# Fitting a nanobody to a bacterial ester cyclase

This site on a bacterial ester cyclase poses a problem of mixed chemistry. Aromatic side chains and small helical residues offer nonpolar surface, but acidic groups lie among them. A binder has to cover the former without stripping water from the latter and leaving their charges unpartnered.

Target sequence: MSEAELRDFFQRYIDALNAHAFHRMTEFVHDELVMNGDPVTRKDIIAAMEGHTDAVPDFTWRVKDLAVDGDRVAARLFNRGTPAKEWFGVLPTGATIEYAEYAFHKVRDGRFYEMNYLIDTQAVERQLAV

Starting nanobody: QVQLQESGGGLVQAGGSLRLSCTTSGFIDNTNAISWFRQAPGEEREFVGAIWWLTSKIDYADSVKGRFTISRDNAKNTFYLQMNSLKTEDTAVYYCAKPLAPGSDTRSGKNFYWGQGTQVTVSS

Modelled complex:
């Protein structure tokens, strides 16, 4: 996959996430992959995303920076949402939470086979504190 | 796949204590929680308690509140269930489990990674 193709692929992936069309992960992730060092399935990822947006129905991912090198994508995302249900063990207050996410993903045969991410947990914790 | 392993089960007399351990292989995701469940023969799995990694919030089922304590050792990727004042009705296979979705429900057992379980038997 060329650099331009991989940038387009990543943007289409984010567009699918923002549409909350998680069934479209068949286009972006392999049926088996490694996520943060753990073997997972596509079904696991879809279920996780559905659970996350069930708790935070207005959740969005925004690409702030994107770098591509070979089969690798590095992204800085800015995530935003207003919890409607208990989230990270905290009841909703009506407040909108914003935080950075850093991703480093690898593509093989047109789909992610390795996904790595971290979130700014300090920012999340501060904004969830009462 | 994520591997969770429980240990510390055994036979104990009523009124006694046991400490269960749950170790995780590899990565600890800072957006997840660890739950403890138990299952008596012929029963469905029952929520016992959970600890959130990010906020360190701990929840307990009413049936164990005040008798059981959940804790963690971040240096060893290990979670503990300290069980005190054990009753015969606490006899069960105990499981640790990790929900798939960050920030989501810790109680349903739906879409969880599960350990293999450790037997706790409380004799009268």
């Amino acid at each position: 996959m060329s650099e331009a193709e991989l940038r387009d692929f990543f943007q289409r992936y984010i567009d699918a996430l923002n549409a909350h069309a998680f069934h479209r992960m068949t286009e972006f992730v392999h049926d088996e992959l490694v996520m943060n060092g753990d073997p997972v399935t596509r079904k696991d990822i879809i279920a996780a995303m559905e659970g996350h947006t069930d708790a935070v129905p207005d959740f969005t991912w925004r690409v702030k920076d994107l770098a591509v090198d070979g089969d690798r994508v590095a992204a800085r995302l800015f995530n935003r949402g207003t919890p409607a249900k208990e989230w990270f063990g905290v009841l909703p207050t009506g407040a909108t939470i914003e935080y950075a996410e850093y991703a480093f993903h690898k593509v093989r045969d047109g789909r992610f086979y390795e996904m790595n991410y971290l979130i700014d947990t300090q920012a999340v914790e501060r904004q969830l504190a009462v | 796949q994520v591997q969770l392993q429980e240990s510390g089960g055994g036979l104990v007399q009523a009124g006694g204590s046991l400490r269960l351990s749950c170790t995780t292989s590899g990565f600890i995701d800072n957006t997840n929680a660890i739950s403890w469940f138990r299952q008596a023969p012929g029963e469905e799995r029952e929520f016992v308690g959970a600890i959130w990694w990010l906020t360190s919030k701990i929840d307990y089922a009413d049936s164990v509140k005040g008798r059981f304590t959940i804790s963690r050792d971040n240096a060893k990727n290990t979670f503990y269930l300290q069980m005190n004042s054990l009753k015969t009705e606490d006899t069960a296979v105990y499981y640790c489990a990790k929900p798939l979705a960050p920030g989501s429900d810790t109680r349903s057992g739906k879409n969880f990674y599960w350990g293999q379980g450790t037997q706790v038997t409380v004799s009268s």

All structures and binding outcomes here are computational estimates, and none has been measured. Each candidate is made from, and compared with, the best design so far, called the parent. Numbering is sequential along each chain and follows no antibody scheme. Changes are always in the binder.

## CDR1 and CDR2 at the target's loops

The first candidate carries D29N, at a CDR1 aspartate with no steady target contact. The calculation is indifferent to it. The asparagine only grazes target N36 and Y117, which suggests that charge matters little here.

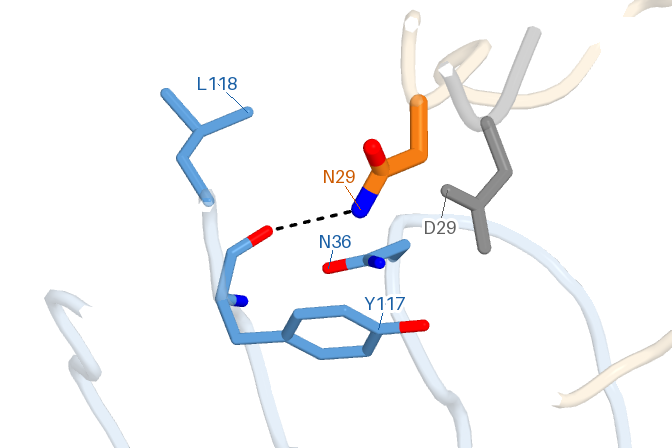
D29N near target N36, Y117 and L118, with the old side chain gray, the new one orange and target residues blue. The close-ups each come from a single predicted structure, whose polar contacts are dashed; the text follows the consensus of the predictions, so the two can differ.

T55S removes a methyl group from a CDR2 threonine that lies against target F88 and V90 and hydrogen-bonds to the F88 backbone. Predicted binding is about the same, and the parent stays. Serine keeps only a faint contact with F88, so the threonine's interactions seem dispensable.

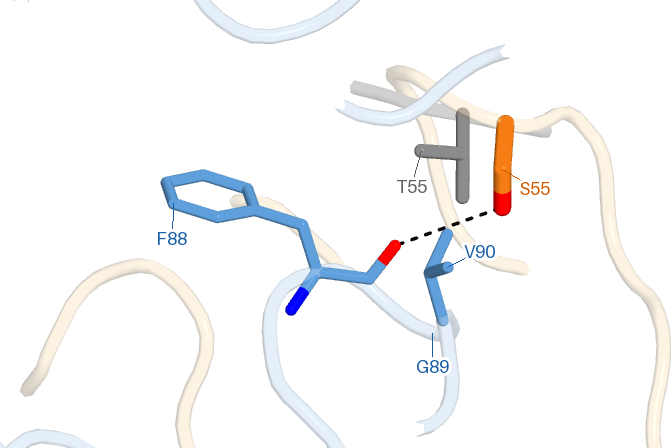
T55S beside target F88, G89 and V90.

## CDR3 and CDR1 between helix and aromatic loop

L100K+N111F changes CDR3 residues that rest on target D44 and A47, respectively. The pair is neither favored nor disfavored and is not kept. The lysine forms a salt bridge with D44, and the phenylalanine covers target A47 and G51. The cost of dehydrating charges may offset the added contact.

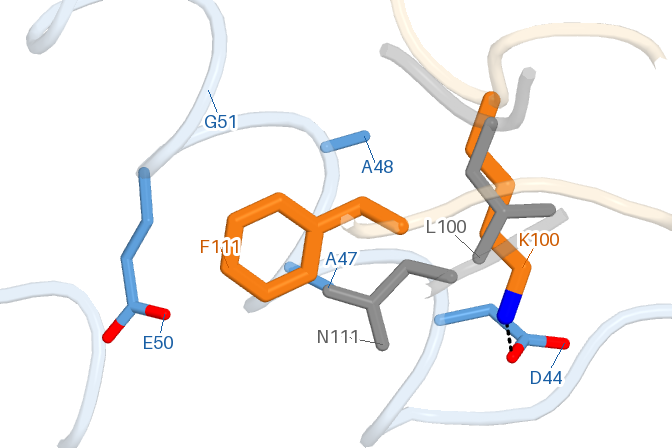
L100K+N111F along target D44, A47, A48 and G51.

In N32F+S104V, the CDR1 asparagine has no steady contact and the CDR3 serine only brushes target G51. The calculation favors this candidate, which becomes the parent. Binder F32 meets target F88, while binder V104 finds no steady partner. The pose shifts: binder P102 reaches target H52 and W87, binder S25 hydrogen-bonds to target D38, and binder G103 loses its backbone bond to F88. Aromatic packing is a plausible reason, though neither change is tested alone.

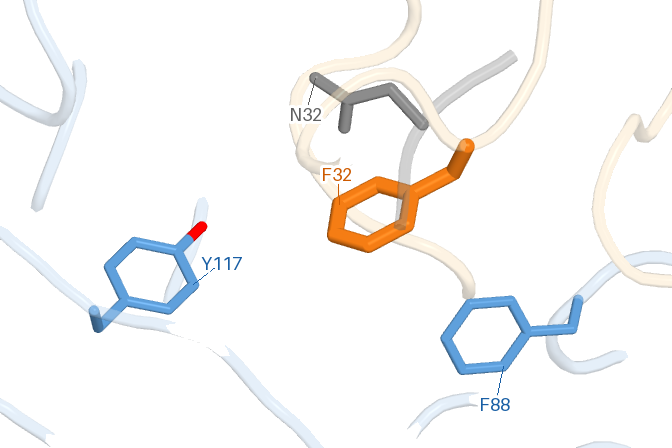
N32F with target F88 and Y117.

## The CDR2 patch and the acidic flank

L54H+A101V replaces a leucine touching target F88, T121, V124 and E125, and an alanine touching target A48 and H52. It is disfavored by the calculation. Histidine retains F88 and E125, valine retains only A48, and in the shifted pose binder P102 leaves H52 for target Y117. Either the polar ring or the bulkier valine could disturb the fit.

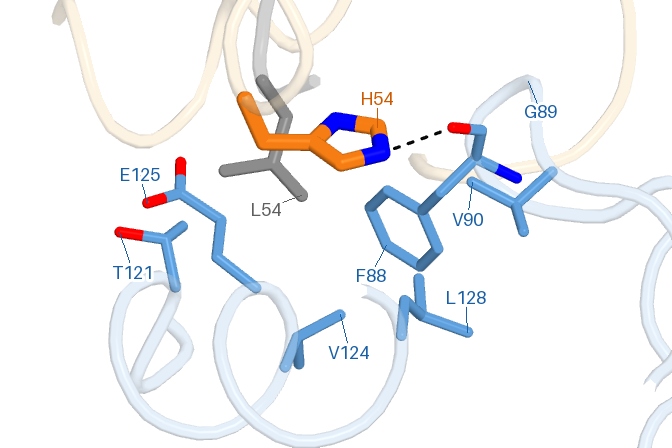
L54H among target F88, T121, V124 and E125.

G26K+L54Y changes the same leucine along with a CDR1 glycine whose backbone hydrogen-bonds to target D38. The calculation strongly disfavors it. Lysine makes a salt bridge with D38 and tyrosine bonds to the target F88 backbone, but the binder moves and its F32 loses F88. The new polar contacts may not repay the disturbed packing.

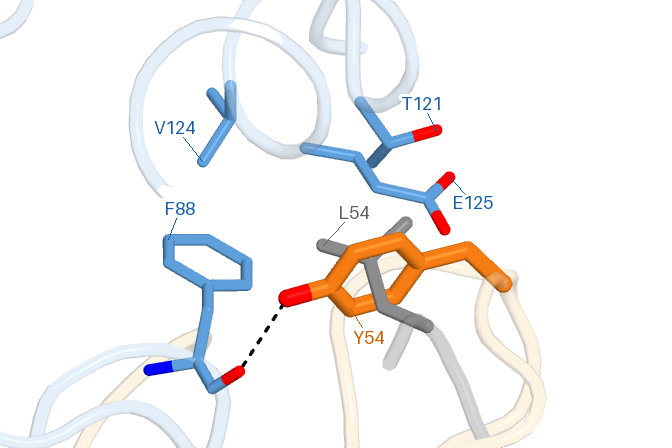
L54Y with target F88, T121, V124 and E125.

G26Y+L100G alters that glycine by target D38 and a leucine that spans target D44, A47 and A48. This candidate is heavily disfavored. No reliable placement emerges, so contacts cannot explain the result, although glycine necessarily gives up the leucine's nonpolar surface.

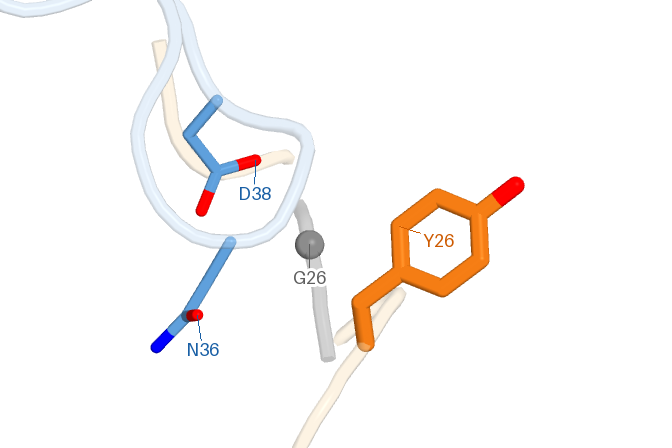
G26Y near target N36 and D38.

With L54N+K57Y, the leucine on target F88 changes together with a lysine that forms a salt bridge to target E86 and a hydrogen bond to the target G89 backbone. The pair is disfavored by a wide margin. The modelled complex is too uncertain to read, and lost nonpolar surface or lost charge are only possible causes.

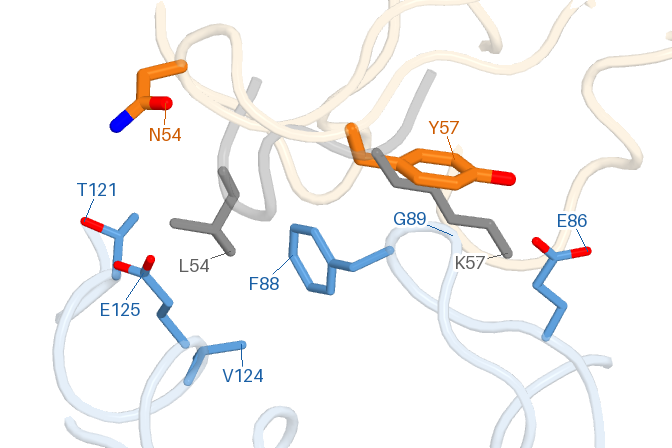
L54N+K57Y laid onto the parent's pose, with target E86, F88, G89 and T121.

W52S+Y113K replaces a CDR2 tryptophan lying over target F88 and G89, and a CDR3 tyrosine that touches and hydrogen-bonds to target D44. The calculation strongly disfavors it and cannot settle on a binding geometry. Removing both rings probably sacrifices packing, but their shares cannot be separated.

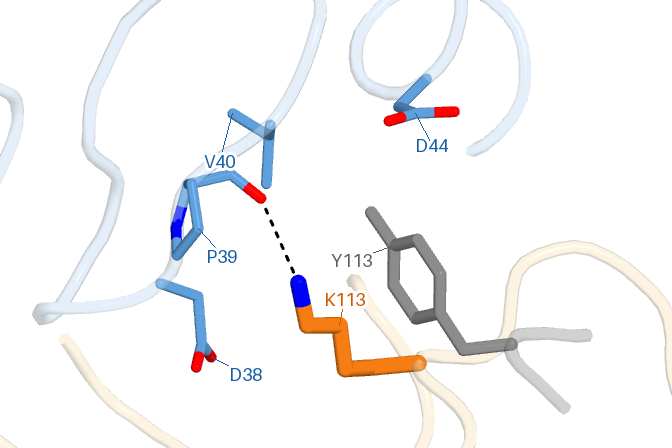
Y113K near target D38, P39, V40 and D44.

L54V shortens the leucine that contacts target F88, T121, V124 and E125. It is favored and is carried forward. Valine gives up V124 and keeps the others. A compact nonpolar group may sit more easily in this pose, though the contacts alone do not explain the gain.

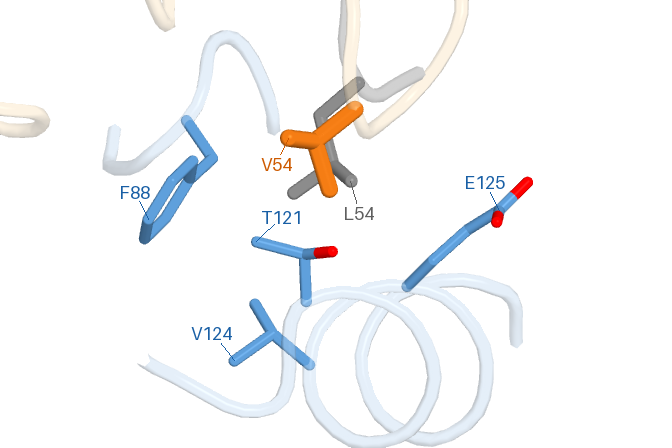
L54V against target F88, T121, V124 and E125.

## The middle of CDR3

In this parent, binder G26 only skims target D38, while binder P102 sits against target W87 and F88 and shares a backbone hydrogen bond with F88. G26Q+P102F leaves predicted binding essentially unchanged, so the parent stands. Glutamine has no steady contact, and in a shifted pose phenylalanine reaches target M35, I45, A48, M49, H52 and Y117. It appears to trade one set of interactions for another.

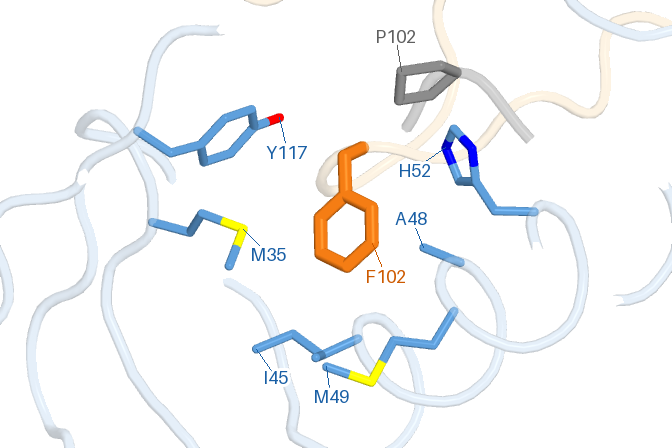
P102F with target M35, I45, A48, M49, H52 and Y117, the old binder laid onto the new pose.

A101P changes an alanine resting on target A48. The calculation disfavors it. Proline still meets A48, but the pose moves and binder L100 loses that residue. Together with the earlier candidate containing A101V, this suggests little tolerance for added bulk or backbone restraint.

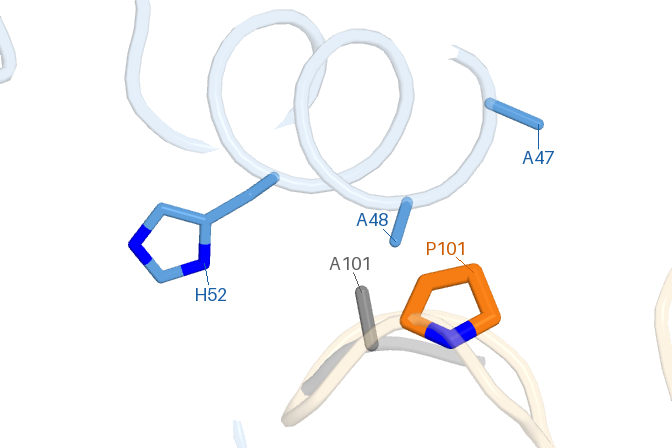
A101P beside target A47, A48 and H52.

## Around the aromatic loop and along the rim

T55F+K57H replaces a threonine now touching target F88, V90 and L128, with its bond to the F88 backbone, and a lysine lying along target G89 and V90. The combination is sharply disfavored. As the binder shifts, phenylalanine covers target F88, T121, V124 and E125, and histidine makes only glancing contacts. The phenyl ring may compete for the surface used by binder position 54, or the lysine may be missed.

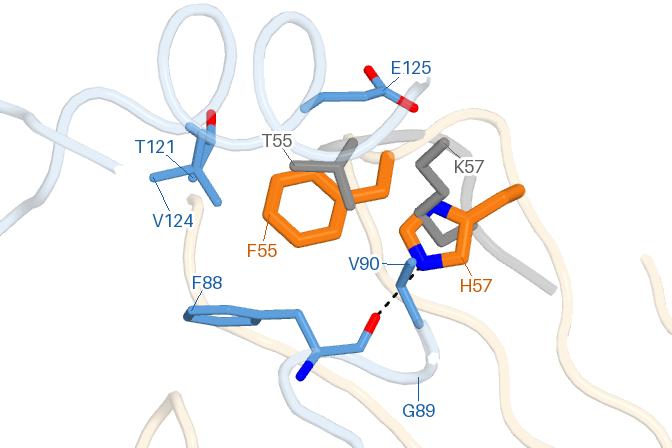
T55F+K57H with target F88, G89, V90 and E125, the old binder laid onto the new pose.

W52Y+Y113R changes the tryptophan on target F88 and G89 and the tyrosine bonded to target D44. The calculation disfavors it strongly. The smaller ring at 52 keeps the same partners, while arginine leaves D44 and bonds to the target P39 backbone. Reduced aromatic surface at either position could be responsible.

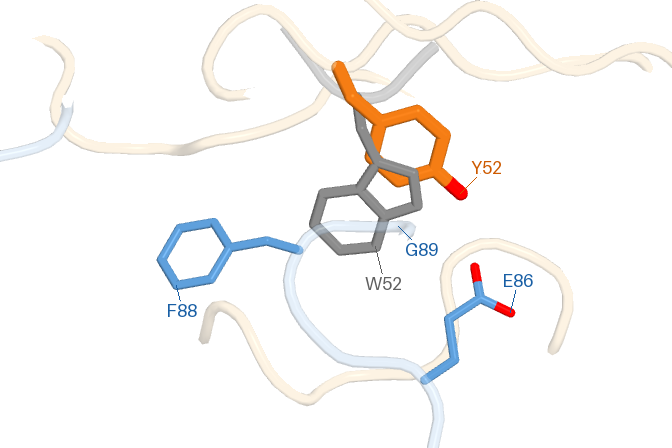
W52Y with target E86, F88 and G89.

F27Y adds a hydroxyl to a CDR1 ring that contacts target L118. It comes out about level with the parent and is not retained. Tyrosine lies against target N36 instead, apparently an even exchange.

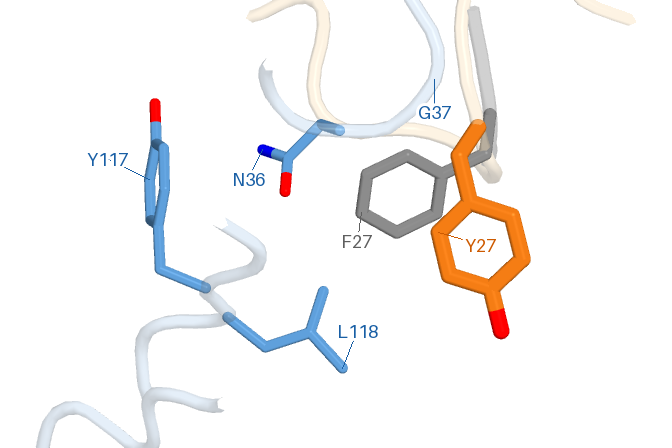
F27Y near target N36, G37, Y117 and L118.

V54L+N111G restores leucine where valine touches target F88, T121 and E125, and removes an asparagine side chain that scarcely reaches target A47. The calculation strongly favors this candidate, making it the parent. Leucine contacts F88 and E125, and glycine skims target D44, A47 and A48. The pose shifts, bringing binder Q3 onto target G37 and D38 and binder I28 onto target N36, while hydrogen bonds from binder S25 and N30 are lost. Only N111G separates this design from the lower-ranked N32F+S104V parent, so glycine helps when leucine is present. It may let CDR3 settle differently.

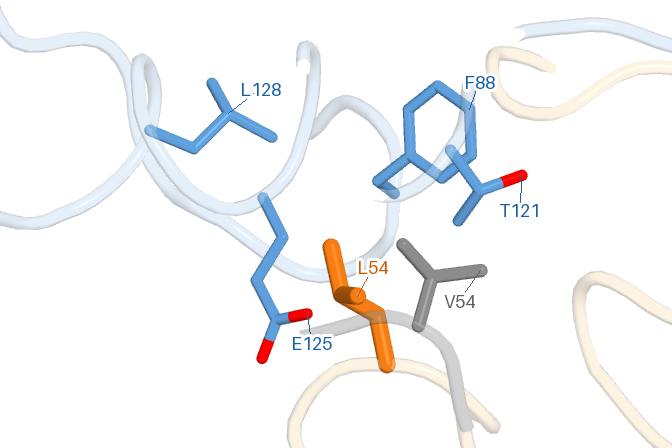
V54L with target F88, T121, E125 and L128.

## The whole interface

The best design overall is N32F+S104V+N111G, which the calculation strongly favors over the start and whose interface is predicted with confidence.

Final sequence: QVQLQESGGGLVQAGGSLRLSCTTSGFIDNTFAISWFRQAPGEEREFVGAIWWLTSKIDYADSVKGRFTISRDNAKNTFYLQMNSLKTEDTAVYYCAKPLAPGVDTRSGKGFYWGQGTQVTVSS

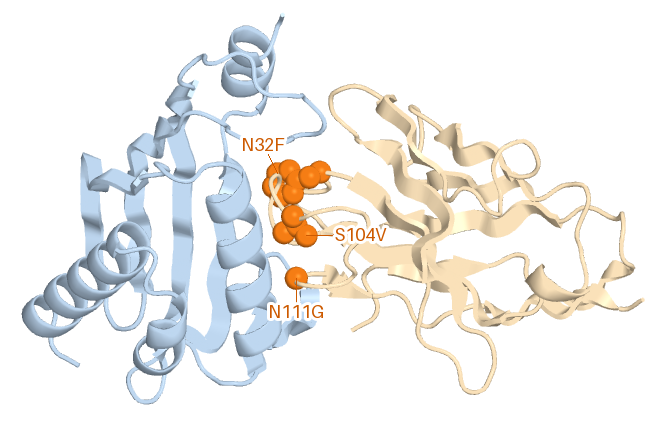
The whole final complex, with the target pale blue, the binder pale orange and the side chains that differ from the start as orange spheres.

The predictions favor a nonpolar collar around target F88, built from aromatic binder residues at 32 and 52, leucine or valine at 54, and P102, which adds a backbone hydrogen bond. Against the target helix bearing D44, A48 and H52, the favored binder places aliphatic L100 and V104 and a small A101, with glycine nearby at 111. Binder I28 covers target N36 and L118, and binder Y113 rests on target D38 and P39. Binder lysines 57 and 98 pair with target E86 and D38, respectively, although binder D59 remains close to the like charge of E86.

The predictions argue against proline at binder position 101. They also disfavor candidates with polar or aromatic residues at 54, or with replacements for binder W52, K57 or Y113, though that evidence comes from paired changes. An extra salt bridge or a larger side chain does not reliably improve predicted binding, perhaps because what it adds locally can be lost elsewhere in the interface.